# Reading an antibody's grip on a nuclear transport factor 2 family protein

## The surface being covered

What does the binder sit on? The target is a nuclear transport factor 2 family protein from Sphingomonadaceae, possibly one domain of it. The binder is an antibody Fv, with a heavy and a light chain.

Target sequence: MSDQGAVARRVAEKCRQFENRFRAGQLAVMVQEFYLPDAIMEGRELPAQIGHEAITRLFIEVREVCRSIEIEIDPITVIGPVAFGNITNRNTLMTGDVEIHRVLMIWQEKDGDWFVSRDFFFAEQGLLLSELDLVPLVERRPARNRKPRGQVASKAQAR

Starting binder, heavy then light: VH: QVQLQQSGAELVKPGASVKLSCTPSGFSLKSQEIQWVKQRPEQGLEWIGRILAPAGKTKYDPKFQGKATITADTSSNTAYLQLSSLTSEDTAVYYCASVKVRILSLTRREYWGQGTTVTVSS VL: DIEMTQSPSSLGVSVGEKVTMSCKSSQNIWNAIYQKYALAWYQQKPGQSPKLLIYWASSRESGVPDRFTGTGSGTDFTLTISSVKAEDLAVYYCQQQYSDPYTFGAGTKLELK

Residues are numbered sequentially along each chain, not by an antibody scheme. All the structures and binding effects described here are computed by a structure prediction model; none was measured in a laboratory.

The modelled site mixes greasy and acidic patches. Target Leu58, Val62, Cys66, Leu93 and Phe121 offer nonpolar surface, while Glu45, Glu64, Glu99 and Glu131 supply negative charge. In the starting design, heavy Ile103 and Leu104 in CDR-H3 cover much of the nonpolar part. Heavy Lys57, Lys100 and Arg102 pair with acids, and light Ile33 and Gln35 in CDR-L1 rest near target Arg57 and Pro47.

## The far side of CDR-H3, and CDR-H2

Is binding to the target worse or better with heavy R108K?

Prediction: Neither; computed binding is about equal to the running best, which stays as it was. Arg108, in CDR-H3, has no steady contact with the target, and neither does Lys108. The swap also keeps the positive charge, which probably explains why so little changes.

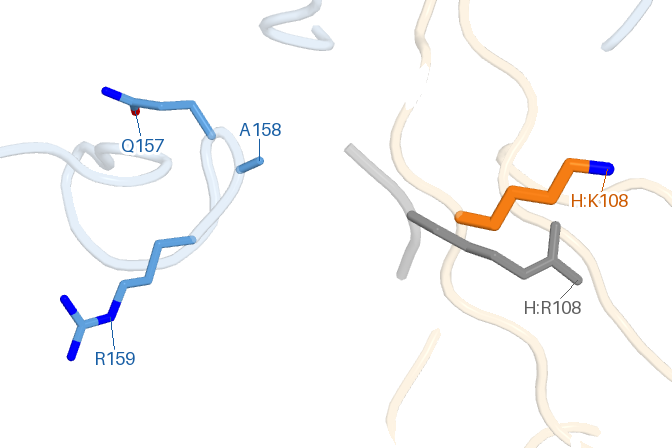
Heavy R108K near target Gln157, Ala158 and Arg159, with the old side chain gray, the new one orange and target residues blue. Dashes in these pictures mark polar contacts in a single prediction; the text follows the consensus of the predictions, so the two can differ.

Is the pair heavy L52N + R108Y likely to make the binder stickier toward the target?

Prediction: No, likely unchanged, so the running best stands. Leu52, in CDR-H2, only grazes target Glu64, Met94 and Thr95, and Asn52 holds nothing steadily. Tyr108 gains just a light touch on target Arg159. Neither original side chain had much contact to lose, a plausible reason for the level result.

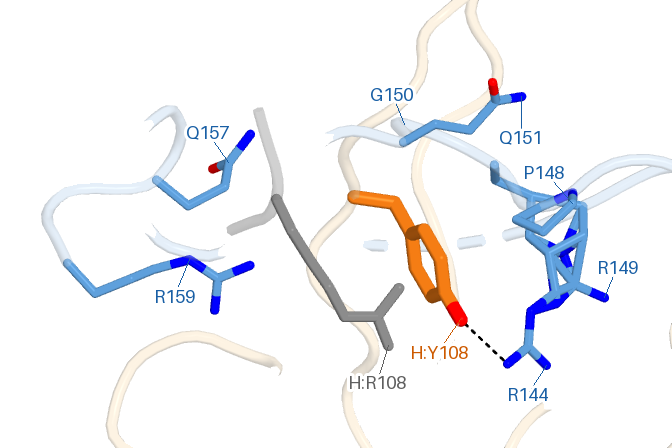
Heavy R108Y near target Arg144, Pro148, Arg149, Gly150, Gln151, Gln157 and Arg159.

Claim: the heavy R102K variant is a better binder than the running best. Agree or disagree?

Prediction: Disagree; it is expected to be about equal, and it is not carried forward. Arg102, in CDR-H3, forms a salt bridge with target Glu99 and packs against Leu128, but lies close to the like-charged Arg159. Lys102 only brushes Val65 and Glu99. As the binder resettles, the side chains of heavy Lys57 and light Gln35 gain hydrogen bonds to the backbone of target Glu64 and Ala48, which may offset the loss.

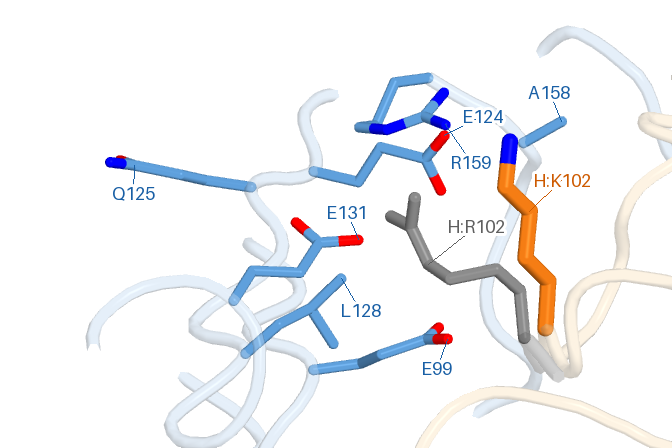
Heavy R102K near target Glu99, Glu124, Gln125, Leu128, Glu131, Ala158 and Arg159.

How would you characterise the impact of heavy S31L + K57D + R108K on the bound state?

Prediction: The bound state is essentially unaltered, and the running best remains. In CDR-H1, Ser31 lightly touches target Thr95, Asp97 and Ser130, whereas Leu31 packs against Asp97. In CDR-H2, Lys57 gives up its salt bridge with target Glu64, and Asp57 makes no steady contact. Position 108 stays idle. Heavy Arg102 newly packs on Gln125, but the contacts do not clearly show why losing the salt bridge costs so little.

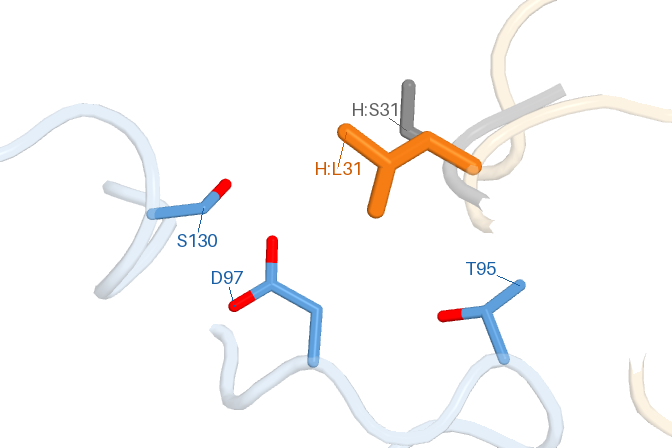
Heavy S31L near target Thr95, Asp97 and Ser130.

## The nonpolar centre of CDR-H3

Is binding to the target worse or better with heavy V101A + I103P and light Y55L?

Prediction: Worse than the running best, which is kept. Ile103 packs across target Val62, Cys66, Asn91, Leu93, Glu99 and His101, and its backbone hydrogen-bonds to Glu99. Pro103 reaches only Glu61, Val62 and Val65. Ala101 loses the packing that Val101 had on Val65 and Thr95, and the salt bridges from heavy Lys100 and Arg102 disappear. Framework residue 55 touches nothing steadily in either form. Lost nonpolar cover is a likely factor, but the mutations cannot be separated.

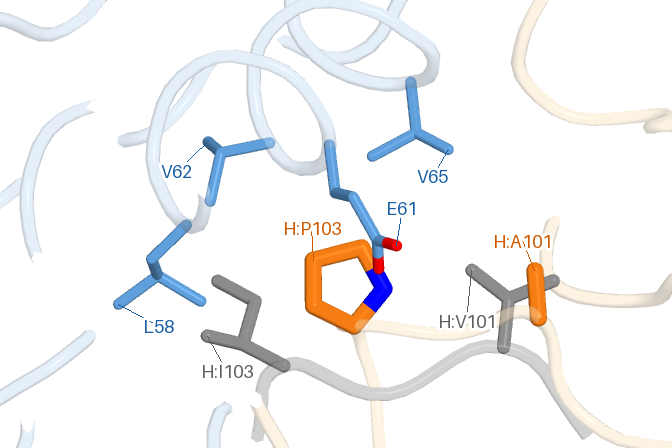
Heavy I103P and V101A near target Leu58, Glu61, Val62 and Val65, with the old binder laid onto the new pose.

Is the set heavy I103H + R108Q with light Q35M likely to make the binder stickier toward the target?

Prediction: No, likely less sticky, so the running best stands. His103 still packs on target Val62, Val65, Asn91, Glu99 and His101 and hydrogen-bonds with Asn91 and Glu99, but it gives up Cys66 and Leu93. Met35 packs on Pro47 just as Gln35 did, and position 108 remains without steady contact. Histidine's polarity may suit this greasy patch less well than isoleucine, though the set was tried only together.

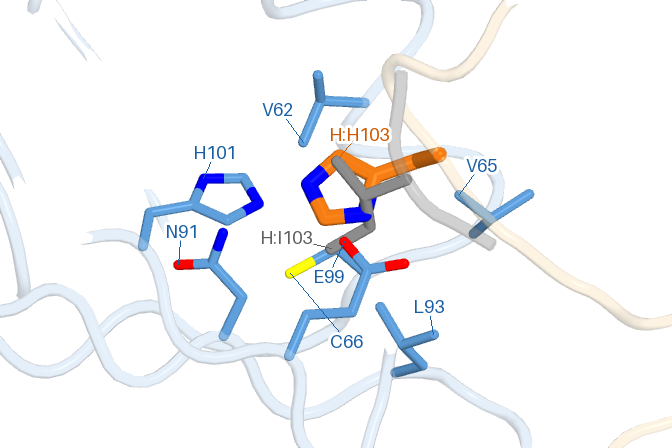
Heavy I103H near target Val62, Val65, Cys66, Asn91, Leu93, Glu99 and His101.

## CDR-H1 and the charged rim

Claim: the heavy E33W variant is a better binder than the running best. Agree or disagree?

Prediction: Agree; it is expected to bind better, and it becomes the running best. Glu33, in CDR-H1, has no steady contact, while Trp33 packs on target Val65. Heavy Lys57 and light Gln35 also gain hydrogen bonds to the backbone of Glu64 and Ala48, although heavy Leu104 loses Phe121. As a single mutation it earns the credit, probably because a large aromatic ring offers nonpolar surface where glutamate offered none.

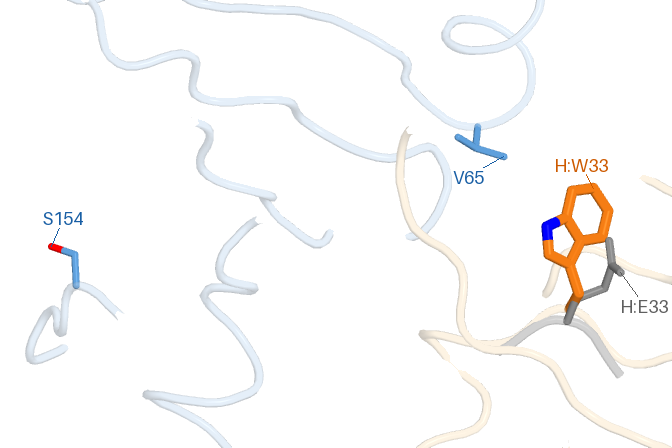
Heavy E33W near target Val65 and Ser154.

How would you characterise the impact of heavy T107R + light A32L on the bound state?

Prediction: The bound state is stabilised, and both mutations carry forward into the new running best. In CDR-H3, Thr107 merely grazes target Gln125, whereas Arg107 forms salt bridges with Glu45 and Glu124. In CDR-L1, Ala32 lightly touches Gln49 and Arg57, whereas Leu32 packs on Arg57. Opposite charge at 107 is a reasonable explanation, but the pair does not reveal each member's share.

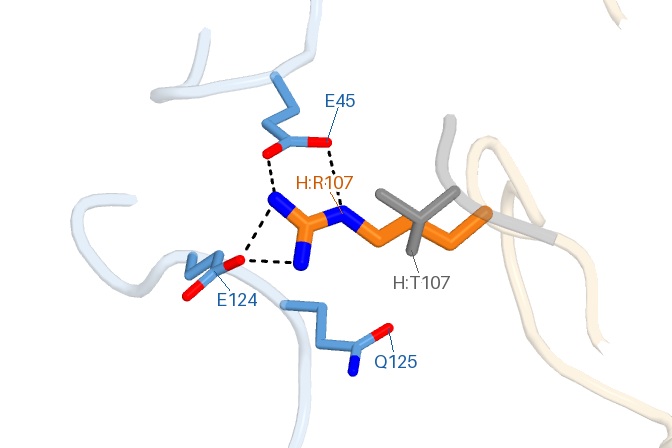
Heavy T107R near target Glu45, Glu124 and Gln125.

## CDR-L1 and the CDR-H3 centre

Is binding to the target worse or better with light Y34K?

Prediction: Far worse than the running best, which is retained. Tyr34, in CDR-L1, lightly touches target Pro47 and Glu61; Lys34 keeps only the touch on Pro47. Elsewhere, heavy Lys100 loses its packing on Leu128 and heavy Arg107 its salt bridge with Glu124. Losing the aromatic ring may matter, but these modest contact changes do not fully explain so large a drop.

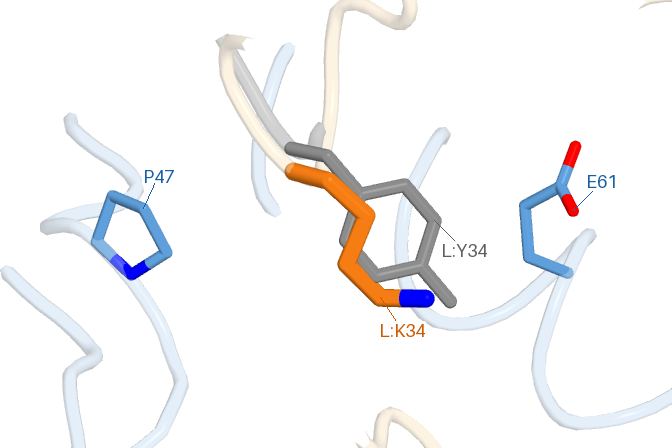
Light Y34K near target Pro47 and Glu61.

Is the set heavy I103L + S105G + R108D likely to make the binder stickier toward the target?

Prediction: Yes, likely stickier, and all three mutations carry forward into the new running best. Leu103 keeps target Asn91, Leu93, Glu99 and His101 and the backbone hydrogen bond to Glu99, while releasing Val62 and Cys66. Gly105 lightly touches Glu45, and Asp108 makes no steady contact. Heavy Ser31 now hydrogen-bonds with Asp97, Leu52 packs on Thr95 and Val101 on Leu93, though Lys100 loses its salt bridge with Glu131. Leucine preserves the nonpolar character at 103, which probably helps, but no single mutation can be credited.

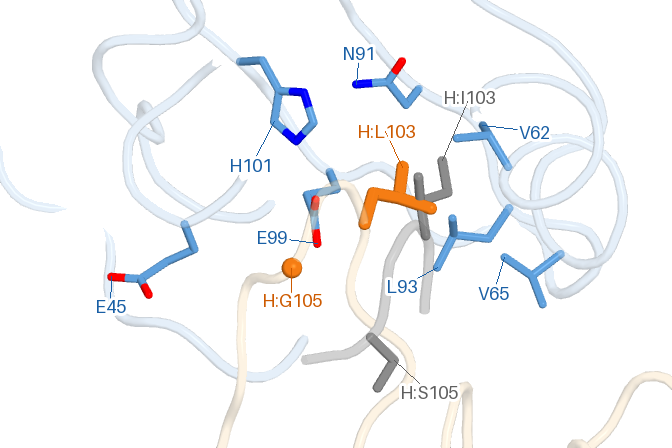
Heavy I103L and S105G near target Glu45, Val62, Val65, Asn91, Leu93, Glu99 and His101.

## CDR-H1 and CDR-H3, edge and centre

Claim: the heavy F27T variant is a better binder than the running best. Agree or disagree?

Prediction: Disagree; it is expected to be about equal, and the running best stays. Residue 27, in CDR-H1, has no steady target contact as phenylalanine or as threonine, so there is probably little there to gain or lose.

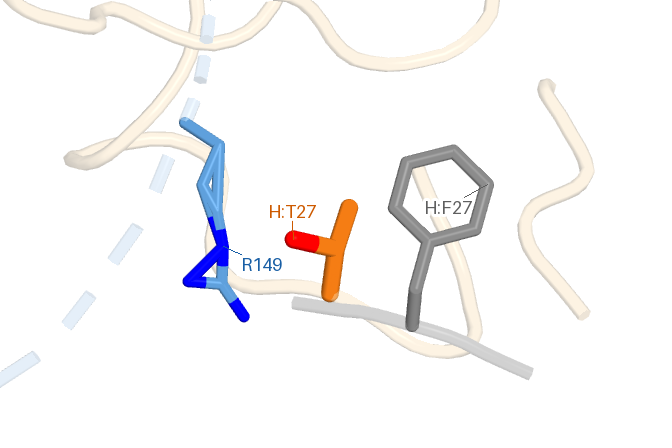
Heavy F27T near target Arg149.

How would you characterise the impact of heavy L104I + light A38S on the bound state?

Prediction: The bound state is destabilised, and the running best is kept. Leu104 packs on target Met41, Leu58, His101 and Phe121; Ile104 retains only His101 and Phe121. Light residue 38, in CDR-L1, has no steady contact either way. Packing by heavy Leu52, heavy Val101 and light Tyr34 is lost too. The different shape of isoleucine may fit this pocket less well, though the pair was not split.

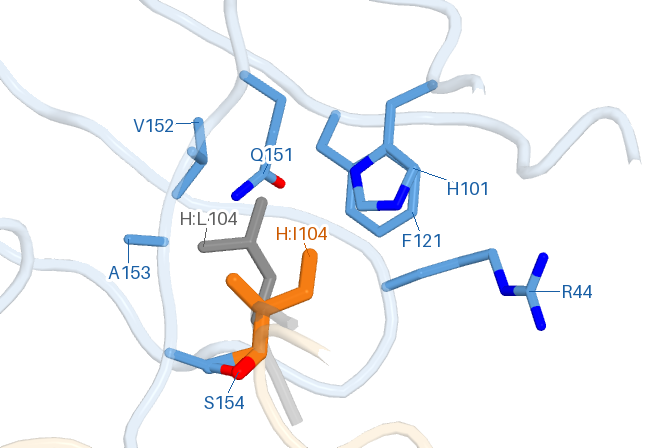
Heavy L104I near target Arg44, His101, Phe121, Gln151, Val152, Ala153 and Ser154.

Is binding to the target worse or better with heavy S31A + G105I?

Prediction: Worse than the running best, which stays in place. Ser31 hydrogen-bonds with target Thr95 and Asp97, while Ala31 only brushes Thr95. Ile105 packs on Gln125, where Gly105 had just a light touch on Glu45. Heavy Lys100 regains its salt bridge with Glu131, but Arg102 loses the one with Glu124. Alanine's side chain cannot hydrogen-bond, a likely contributor, but the two mutations are not separated.

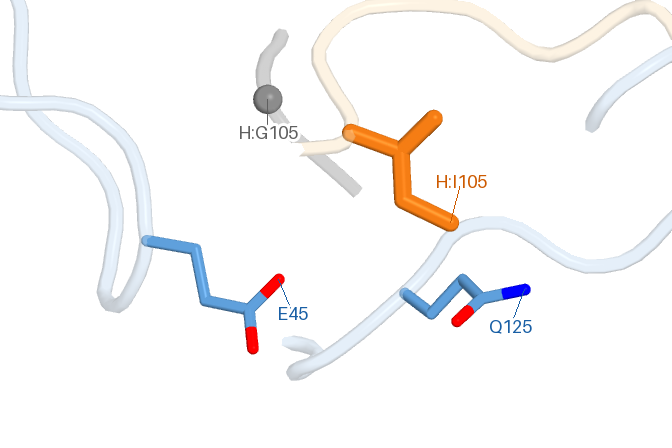
Heavy G105I near target Glu45 and Gln125.

Is heavy Y111W likely to make the binder stickier toward the target?

Prediction: No, likely unchanged, so the running best stands. Residue 111, in CDR-H3, makes no steady contact as tyrosine or tryptophan, and both are aromatic. Light Tyr34 does lose its packing and hydrogen bond with target Glu61, and the contacts do not explain why that carries no predicted cost.

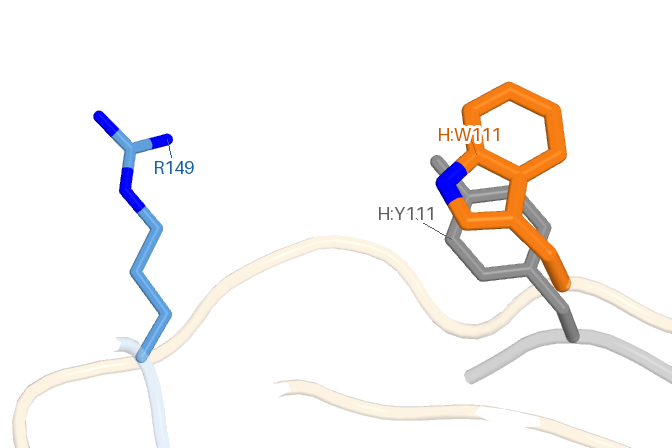
Heavy Y111W near target Arg149.

## The CDR-H3 pocket and its acidic neighbours

Claim: the heavy L104M + light Y34A variant is a better binder than the running best. Agree or disagree?

Prediction: Disagree; it is expected to bind far worse, and it is dropped. Met104 packs on target Leu58 and Val62 but abandons Met41, His101 and Phe121. Ala34 only grazes Pro47 and Gln157, where Tyr34 packed on Leu46 and Glu61 and hydrogen-bonded with Glu61. A new salt bridge from heavy Glu110 to Arg159 does not compensate. Alanine's small size probably leaves the light-chain side poorly filled, but the shares are unresolved.

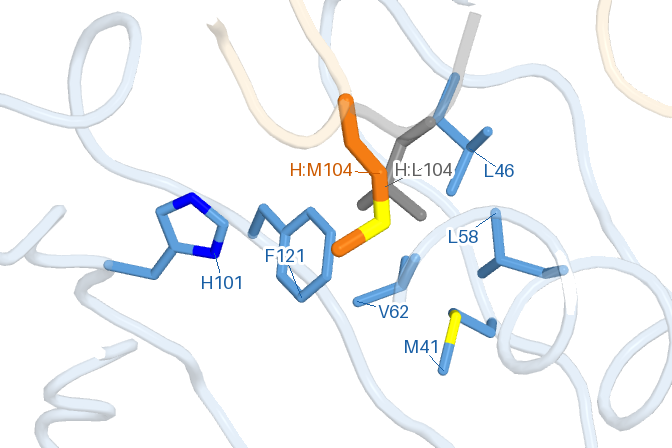
Heavy L104M near target Met41, Leu46, Leu58, Val62, His101 and Phe121.

How would you characterise the impact of heavy F27G + A55M + R102S on the bound state?

Prediction: The bound state is strongly destabilised, and the running best is unchanged. Arg102 forms salt bridges with target Glu99 and Glu124; Ser102 has only a backbone-to-backbone hydrogen bond with Ala153. In CDR-H2, Met55 packs on Met94, which Ala55 merely brushed. Residue 27 remains without steady contact. Losing the positive charge beside two acids is a likely factor, though the mutations came together.

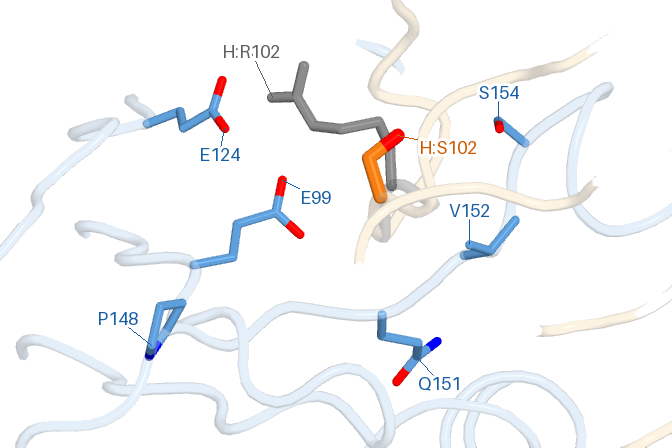
Heavy R102S near target Glu99, Glu124, Pro148, Gln151, Val152 and Ser154.

## The assembled interface

Which design is best overall? It is the one reached with heavy I103L + S105G + R108D, which also carries heavy E33W, heavy T107R and light A32L. Its binding is predicted to be far better than the starting design's.

Best design, heavy then light: VH: QVQLQQSGAELVKPGASVKLSCTPSGFSLKSQWIQWVKQRPEQGLEWIGRILAPAGKTKYDPKFQGKATITADTSSNTAYLQLSSLTSEDTAVYYCASVKVRLLGLRDREYWGQGTTVTVSS VL: DIEMTQSPSSLGVSVGEKVTMSCKSSQNIWNLIYQKYALAWYQQKPGQSPKLLIYWASSRESGVPDRFTGTGSGTDFTLTISSVKAEDLAVYYCQQQYSDPYTFGAGTKLELK

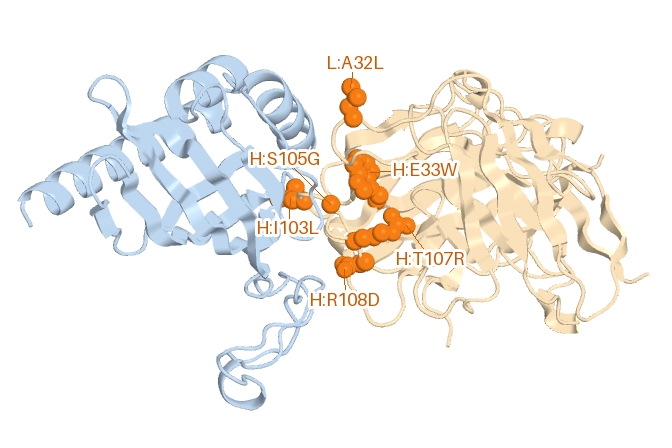
The whole final complex, with the target pale blue, the binder pale orange and the side chains that differ from the start shown as orange spheres.

## What this target wants from a binder

Which positions carry the interface? The predictions favor a nonpolar centre in CDR-H3. At heavy 103, isoleucine and leucine both serve, while proline and histidine appear only in weaker combinations. At heavy 104, leucine is the safest choice, since isoleucine and methionine each came with a loss, always alongside another mutation.

Where does charge help? Arginine at heavy 102 faces Glu99 and Glu124. Lysine was tolerated there in the starting design, while serine belonged to a much weaker set. Arginine at heavy 107 arrived in a favorable pair, though its salt bridges are not among the steady contacts of the best design's model. Lysine at heavy 57 pairs with Glu64, yet an early set without it held level.

What about the flanks? Tryptophan at heavy 33 has the clearest support, having been tested alone. Serine at heavy 31 can hydrogen-bond with Thr95 and Asp97. Light Tyr34 is worth keeping: lysine alone was far worse, and alanine was part of a far weaker pair, even if its visible contacts do not tell the whole story. Leucine at light 32 came with the favorable pair.

What should be avoided? The predictions advise against polar or rigid replacements at heavy 103, shrinking or charging light 34, and stripping the positive charge from heavy 102. Heavy 27, 108 and 111 make no steady contact in most versions, so changes there are expected to matter less.